Replacements in an antibody Fv against a DUF465 protein

A lone phenylalanine sits among the mostly charged and polar side chains of a helical site on the target, a DUF465 domain-containing protein from Hyphomicrobiales. All structures and outcomes here are computed predictions about the interface, not measurements.

The target sequence is: MILRKNCSLVDQRSVVTSEQEQADIRLELARLKQDHADFDAAIQAMIATGCDPLRIQRMKKKKLSCKDKMQQLEDRIIPDIIA

The starting antibody Fv, and the first lead, is: VH: EVQLVQSGAEVKKPGASVKVSCKASGYTFDDYEIHWVRQAPGQGLEWIGGIDPLLDTTKYRRKFQGRVTMTADTSTSTVYMELSSLRSEDTAVYYCTRSKFSLRTDSMEYWGQGTLVTVSS VL: DVQVTQSPSSLSASVGDRVTITCRSSQSLLSSKGNNLLSWYLHKPGKAPQLLIYGASSRASGVPDRFSGSGSGTDFTLTISSLQPEDFATYYCLQSVSGSPTFGQGTKVEIK

Computed backbone of the complex, before any changes:
């Protein structure tokens, strides 16, 4: 239901703008990219030191989960408007 | 085989907090997200938030931000949802639910039995 | 946030009727992997919701063939080809595009 009388300004003030939503998405995406890189570095170090294969596999799961979340957010980026 | 068993009904006064538990079994606990959904009387389903126990991360619907906390205890395979500063409109049945697919938030396949939380003066 | 709107809000039908419920999204639900992140649920009072359809068109395990989903992008449809007595319930679509799922407002299917 859109605002029926234009005089319900409270409803309009609670709406998050599309620009603010895009900024929030980009911020969350940046955090996930850093986490993904950190997990990747951790995996490399664990392999190099001969770490327990189960611990390595768990870290790979974390990296994969991070990548999936990044993909979902990337699908919502509006590149031409926010660039 | 997959089961989500929730804690029992709660009656609370306005201003109080409630903590609902959801014990998971029949699968590898931290391979799947747990989400919380509620239904107030005469209302539709409303997503509250979710937790990824592998990454130990949470995401909440904006309207609950600041009032809801979700935690996971891997040692007991249990997720908790705590909702604070309760109001009468928080009266609802609260469900925990598990994502259908590992590591993804695309659909909810398994559901707990629901926990009625009643907020009355 | 992505909004989804169902139509109709309620309907009356008889056993054997074909029922169609629509769900429209404010943004495309199609992922870069080609999946529509839309699911359908059946909910009866006193029971937990039940997943019927995921990925817009895939039936969940144990869901009868009379339930089918279709659509892509922003417009989606749940069809019940021949309504059975156990199908009188409230139906919800759910979008999950950004990990912040949003339910439609629901469609109550009542016996005529």
């Amino acid at each position: 239901m859109i605002l029926r009388k234009n005089c319900s300004l409270v409803d309009q003030r609670s709406v998050v703008t599309s620009e603010q939503e895009q900024a929030d998405i980009r911020l969350e995406l940046a955090r996930l990219k850093q986490d993904h890189a950190d997990f990747d570095a951790a995996i490399q170090a664990m392999i190099a030191t001969g770490c327990d294969p189960l611990r390595i596999q768990r870290m790979k799961k974390k990296k994969l989960s991070c990548k999936d979340k990044m993909q979902q957010l990337e699908d919502r980026i509006i590149p031409d408007i926010i660039a | 085989e997959v089961q989500l068993v929730q804690s029992g009904a709660e009656v609370k006064k306005p201003g109080a907090s409630v903590k609902v538990s959801c014990k998971a079994s029949g699968y590898t606990f931290d391979d799947y997200e747990i989400h919380w959904v509620r239904q107030a009387p005469g209302q539709g389903l409303e997503w509250i938030g979710g937790i990824d126990p592998l990454l130990d991360t949470t995401k909440y619907r904006r309207k609950f931000q600041g009032r809801v906390t979700m935690t996971a205890d891997t040692s007991t395979s249990t997720v908790y949802m705590e909702l604070s500063s309760l109001r009468s409109e928080d009266t609802a049945v609260y469900y925990c639910t598990r994502s259908k697919f590992s590591l993804r938030t695309d659909s909810m396949e398994y559901w707990g039995q629901g926990t009625l939380v009643t907020v009355s003066s | 946030d992505v909004q989804v709107t169902q139509s109709p809000s309620s309907l009356s039908a008889s056993v054997g009727d074909r029922v169609t419920i629509t769900c429209r999204s404010s943004q495309s639900l199609l992922s870069s992997k080609g999946n529509n992140l839309l699911s359908w649920y059946l909910h009866k009072p006193g029971k937990a919701p039940q997943l019927l359809i995921y990925g817009a068109s895939s039936r969940a395990s144990g869901v009868p063939d009379r339930f089918s989903g279709s659509g892509s992008g922003t417009d989606f449809t749940l069809t019940i080809s021949s309504l059975q007595p156990e199908d009188f319930a409230t139906y919800y679509c759910l979008q999950s595009v950004s990990g912040s799922p949003t339910f439609g407002q629901g469609t109550k299917v009542e016996i005529k």

Numbering is sequential along each chain and follows no antibody scheme. Each mutant is made from the current lead and compared with it.

Does light-chain S98E favor predicted binding or disfavor it? It disfavors it strongly. This CDR-L3 serine rests against target R76 and hydrogen-bonds to it. Glutamate might seem a natural partner for arginine, yet the mutant has no reliable modelled pose. The longer, charged side chain may not fit here.

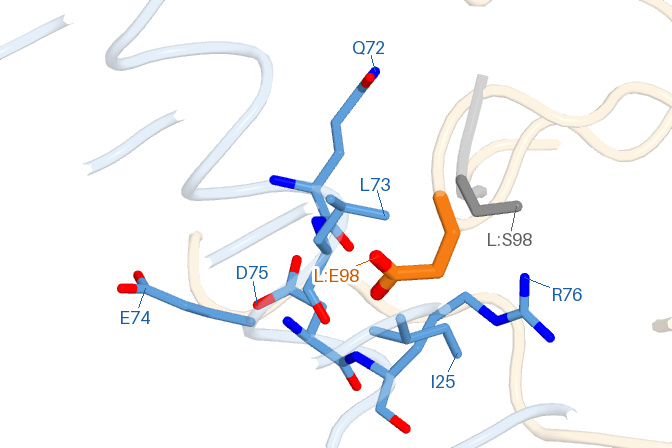
Light-chain S98E is overlaid on the earlier pose near target D75 and R76, with the old side chain gray, the new one orange and target residues blue. Throughout, dashed lines are the polar contacts of just the one model drawn; a bond that most other predictions lack is treated as absent in the text.

Is the heavy-chain L103M mutant expected to bind less well than the current lead? No, comparable binding is predicted. At this CDR-H3 position, methionine lies against target L64 and S65 just as leucine does, suggesting that either nonpolar side chain serves. The lead keeps leucine.

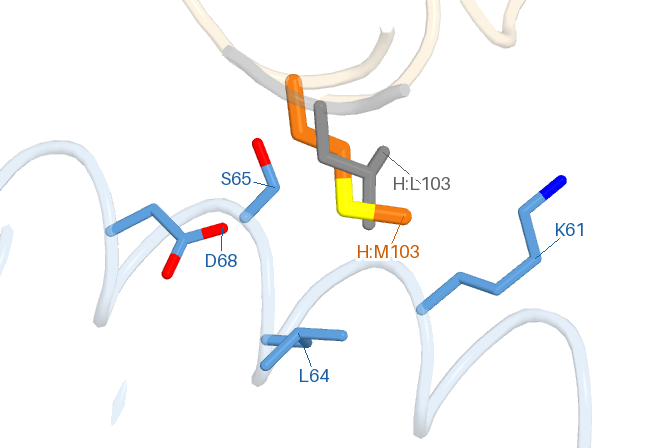
Heavy-chain L103M is shown with target K61, L64, S65 and D68.

True or false: relative to the current lead, heavy-chain L55G would favor predicted binding? False; predicted binding is far weaker. The CDR-H2 leucine nestles against target F39, K62, S65 and K69, and with glycine the antibody cannot be placed confidently. Removing the side chain probably sacrifices nonpolar contact with the ring and the lysine stems.

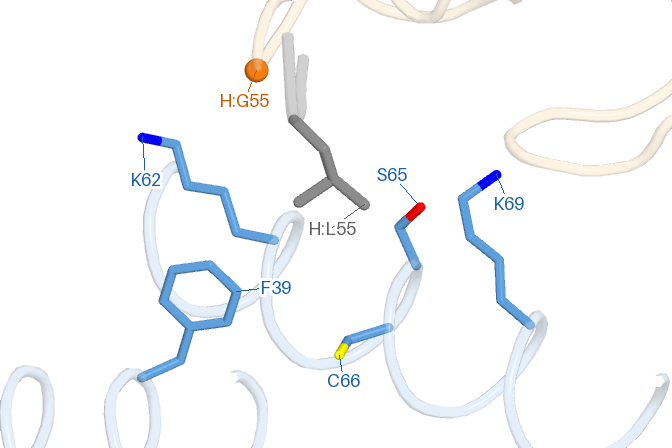
Heavy-chain L55G is overlaid on the earlier pose near target F39, K62 and K69.

Does heavy-chain D30G/D52R/L103I favor modelled binding or disfavor it? It is predicted to disfavor it greatly. In the lead, heavy-chain D30 and D52 form salt bridges with target R58 and K69, respectively, while L103 meets target L64 and S65. The mutant's pose is uncertain. Losing both acids and bringing arginine near a lysine plausibly hurts, though no replacement can be blamed individually.

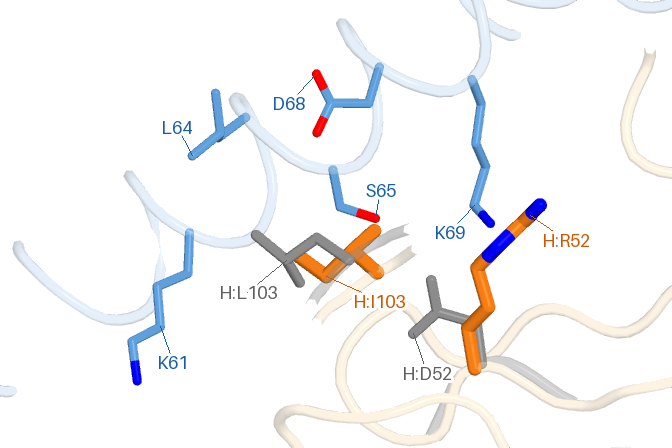
Heavy-chain D52R and L103I are overlaid on the earlier pose near target L64, S65 and K69.

Is heavy-chain K59E/L103I with light-chain S31I expected to bind less well than the current lead? Yes, much weaker binding is predicted, and no dependable pose emerges. Heavy-chain K59 pairs with target E28, so reversing its charge could create repulsion. That effect cannot be separated from reshaping heavy-chain L103 or replacing light-chain S31, which grazes target D75.

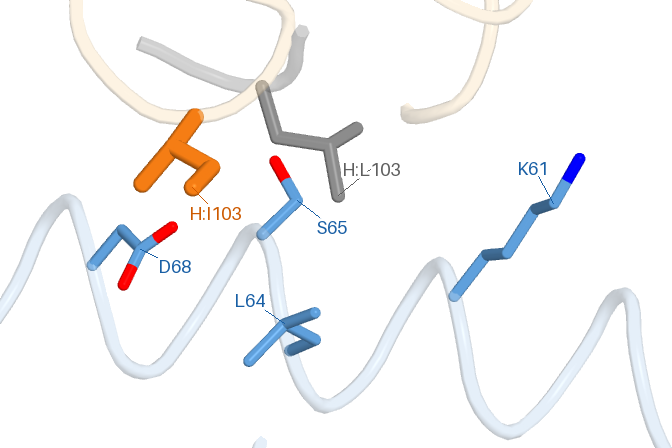
Heavy-chain L103I is overlaid on the earlier pose near target L64 and S65.

True or false: heavy-chain L55F would improve on the current lead's predicted binding? False; it is expected to weaken it sharply. Phenylalanine preserves nonpolar character beside target F39, but the complex is no longer modelled with confidence. Taken with the glycine result, this suggests that the spot requires leucine's size and shape.

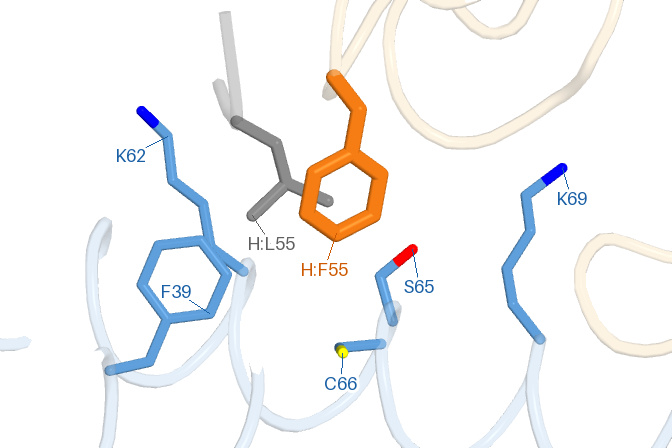
Heavy-chain L55F is shown with target F39, K62, C66 and K69.

Does heavy-chain L55D with light-chain S98R/G99L favor predicted binding or disfavor it? It disfavors it. A charge replaces the leucine beside target F39, arginine replaces the serine bonded to target R76, and leucine adds bulk where glycine skims target Q72. Any of these could contribute, and the new contacts are too uncertain to say which.

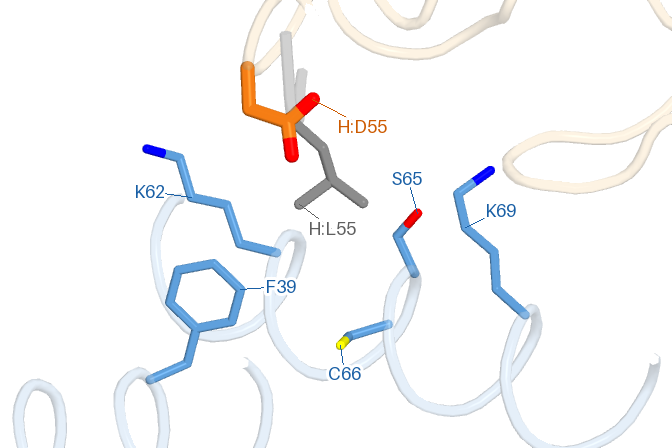
Heavy-chain L55D is overlaid on the earlier pose near target F39, K62 and K69.

Is heavy-chain D30W/L54I/K59N expected to bind less well than the current lead? Yes, far weaker binding is predicted. The replacements remove the charges that pair with target R58 and E28, and shift the branching of a side chain lying along target R58, K61 and K62. Lost salt bridges are a plausible cause, but there is no trustworthy pose to check.

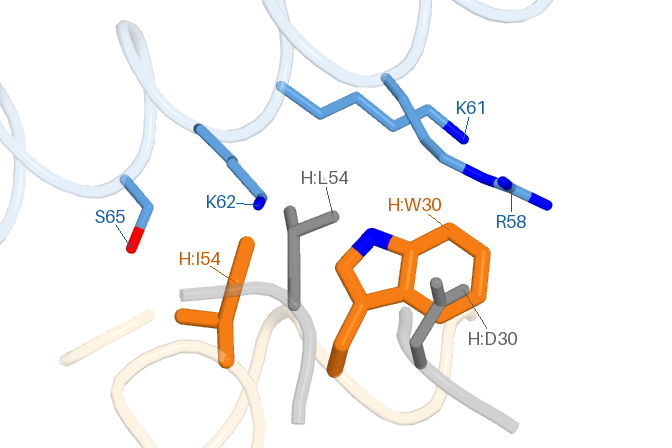
Heavy-chain D30W and L54I are shown with target R58, K61 and K62.

True or false: heavy-chain L55Y would favor predicted binding relative to the current lead? False; modelled binding falls steeply, and the antibody's placement becomes unclear. Like phenylalanine, tyrosine is probably too broad and rigid for the space leucine occupies between target F39 and the neighboring lysines.

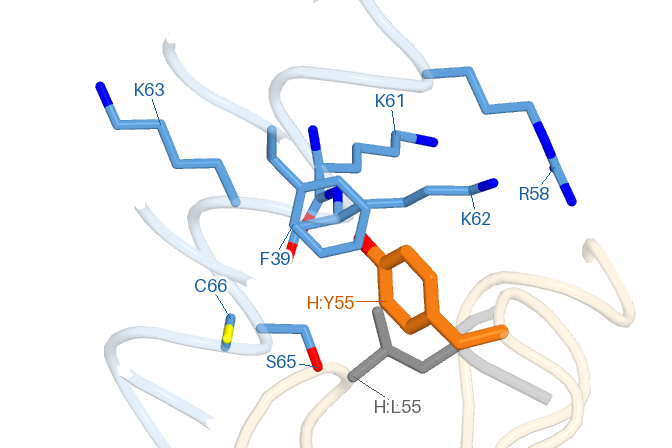
Heavy-chain L55Y is overlaid on the earlier pose near target F39, K62 and C66.

Does light-chain L37Y favor predicted binding or disfavor it? It favors it, and this mutant becomes the current lead. The CDR-L1 leucine only brushes target Q72, whereas tyrosine hydrogen-bonds to target D75 and leans on R76. The pose also shifts: among other changes, heavy-chain L55 trades target S65 for C66, and heavy-chain L54 leaves target R58. The gain may reflect both the new contacts and the repositioning.

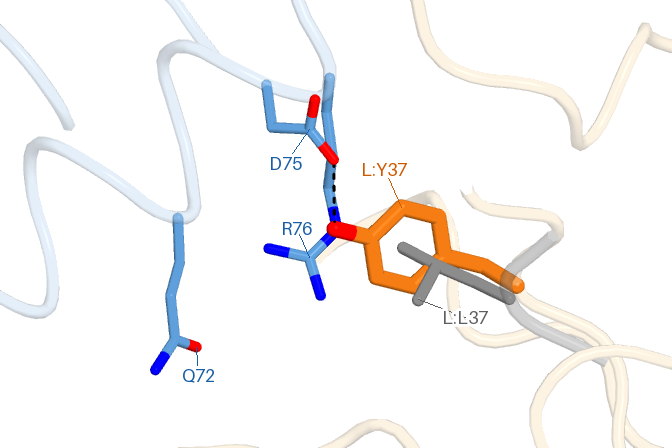
Light-chain L37Y is shown near target Q72, D75 and R76, with the old binder overlaid on the new pose.

Is heavy-chain L54H expected to bind less well than the current lead? Yes, binding is predicted to be much weaker. This CDR-H2 leucine lies against target K61 and K62, and histidine yields no convincing pose. Its polar ring is presumably a poor match for the lysines' hydrocarbon stems.

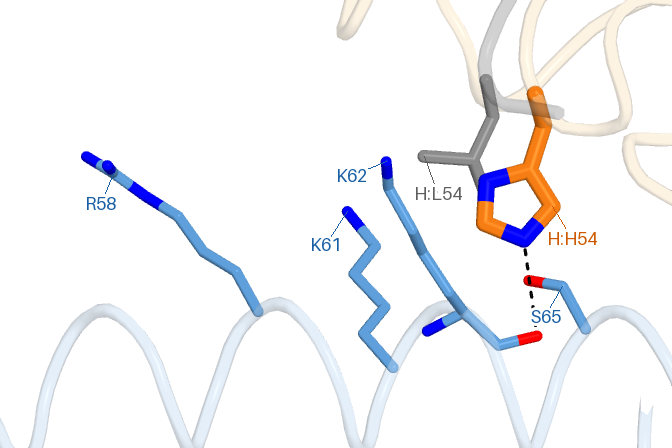
Heavy-chain L54H is shown with target R58, K61, K62 and S65.

True or false: relative to the current lead, light-chain G99T would favor modelled binding? True, by a large predicted margin, and the replacement is carried forward. Glycine makes only glancing contact with target E21, while threonine settles against target I25. Its methyl group may supply useful nonpolar contact, apparently outweighing the loss of the salt bridge between heavy-chain K59 and target E28.

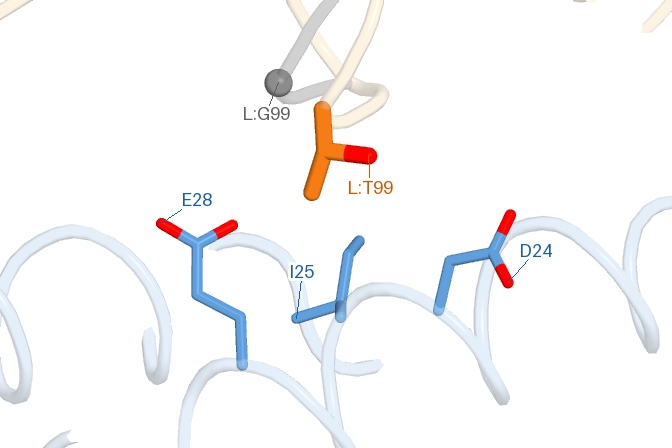
Light-chain G99T is shown with target D24, I25 and E28.

Does heavy-chain R104P with light-chain Y37L/V97F favor predicted binding or disfavor it? It favors it, and all three replacements enter the lead. Proline gives up most of arginine's contact with target Q72. Light-chain position 37, leucine again, loses its hydrogen bond to target D75 but still touches R76. Light-chain F97 keeps valine's contact with target R76 and adds a backbone hydrogen bond to it. Around target D75, light-chain S31 and N35 lose hydrogen bonds while S32 gains bonds to the backbone. Better backbone pairing may explain the gain, but the credit belongs to the combination.

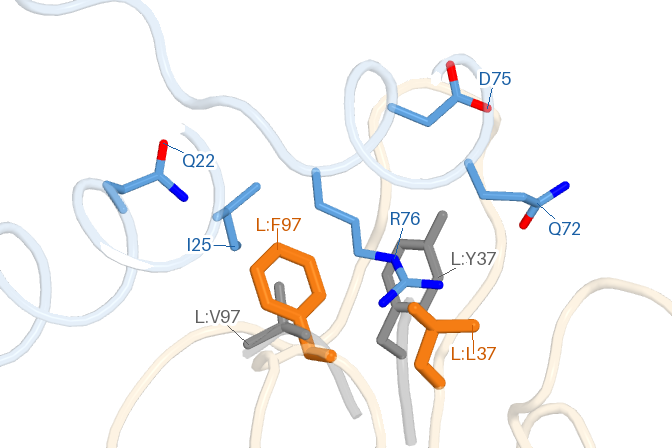
Light-chain Y37L and V97F are shown with target I25, Q72, D75 and R76.

Is heavy-chain T57E/S107P with light-chain K33S expected to bind less well than the current lead? Yes, a large loss is predicted, with the pose left in doubt. Light-chain K33 forms a salt bridge with target D75 that serine cannot reproduce. Neither heavy-chain position touches the target consistently, although their replacements could disturb the loops.

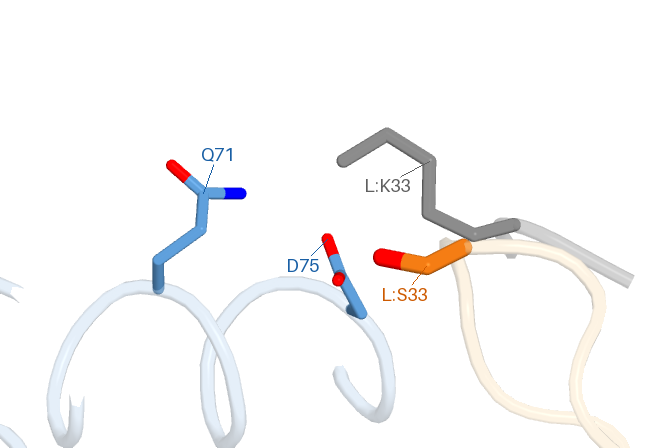
Light-chain K33S is overlaid on the earlier pose near target Q71 and D75.

True or false: light-chain S98G would improve on the current lead's modelled binding? False; predicted binding is about the same, and serine stays. In this lead, serine only skims target E21 and R76, as does glycine, so its hydroxyl appears dispensable.

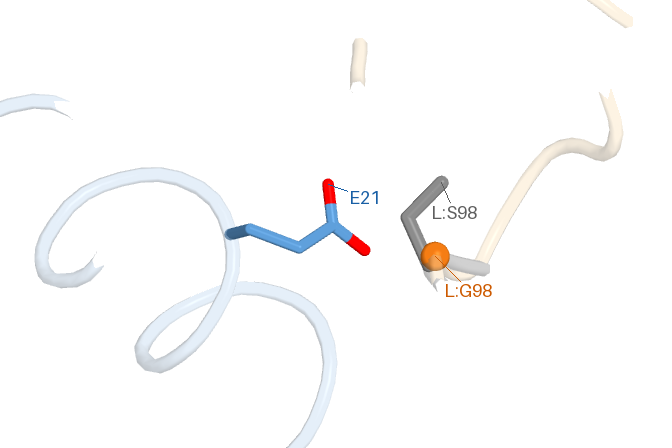
Light-chain S98G is shown with target E21.

Does light-chain S31F favor predicted binding or disfavor it? It disfavors it heavily. The small CDR-L1 serine now sits against target D75, and the mutant cannot be positioned reliably. A bulky ring probably crowds the loop's close approach to that aspartate.

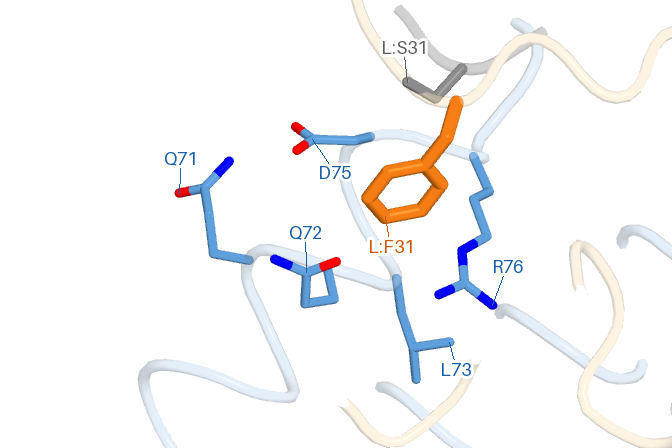
Light-chain S31F is overlaid on the earlier pose near target Q72, D75 and R76.

Is heavy-chain D30Y/L55E/P104H expected to bind less well than the current lead? Yes, far weaker binding is predicted. Tyrosine removes the charge paired with target R58, glutamate brings a charge beside target F39 and C66, and histidine replaces a proline that scarcely reaches target Q72. The first two seem the likelier causes, but the mutant's contacts are unresolved.

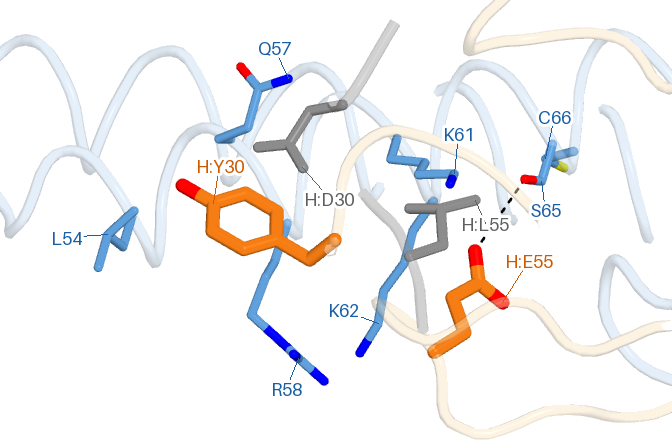
Heavy-chain D30Y and L55E are shown with target R58, K61, K62 and C66.

The best design overall carries heavy-chain R104P and light-chain V97F/G99T, with light-chain position 37 back at leucine. Its interface is modelled confidently, and it is predicted to bind far better than the start.

Its sequence is: VH: EVQLVQSGAEVKKPGASVKVSCKASGYTFDDYEIHWVRQAPGQGLEWIGGIDPLLDTTKYRRKFQGRVTMTADTSTSTVYMELSSLRSEDTAVYYCTRSKFSLPTDSMEYWGQGTLVTVSS VL: DVQVTQSPSSLSASVGDRVTITCRSSQSLLSSKGNNLLSWYLHKPGKAPQLLIYGASSRASGVPDRFSGSGSGTDFTLTISSLQPEDFATYYCLQSFSTSPTFGQGTKVEIK

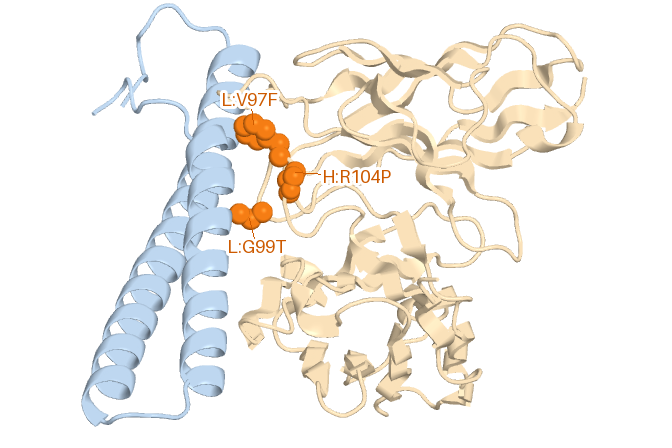
The final complex has the target in pale blue and the binder in pale orange, with side chains that differ from the start as orange spheres.

What does this target want from a binder? The predictions favor acids facing its basic stretch: heavy-chain D30 with target R58, D31 with target K61, and E33 and D52 with target K69. Among these charges they favor leucine at heavy-chain 54 and 55, against the target's lysines, F39 and C66. Heavy-chain R62 adds a salt bridge to target D24.

On the light chain, they favor small S31 and S32 and positive K33 around target D75, and threonine at 99 against target I25. Light-chain L37 and F97 against target R76 are favored as a set with heavy-chain P104. Methionine at heavy-chain 103 and glycine at light-chain 98 appear tolerated.

The predictions argue against glycine or aromatic rings at heavy-chain 55, histidine at heavy-chain 54, phenylalanine at light-chain 31 and glutamate at light-chain 98. Less directly, the combined replacements warn against putting an acid at heavy-chain 55 or stripping the charged partners from target R58, K69 and D75.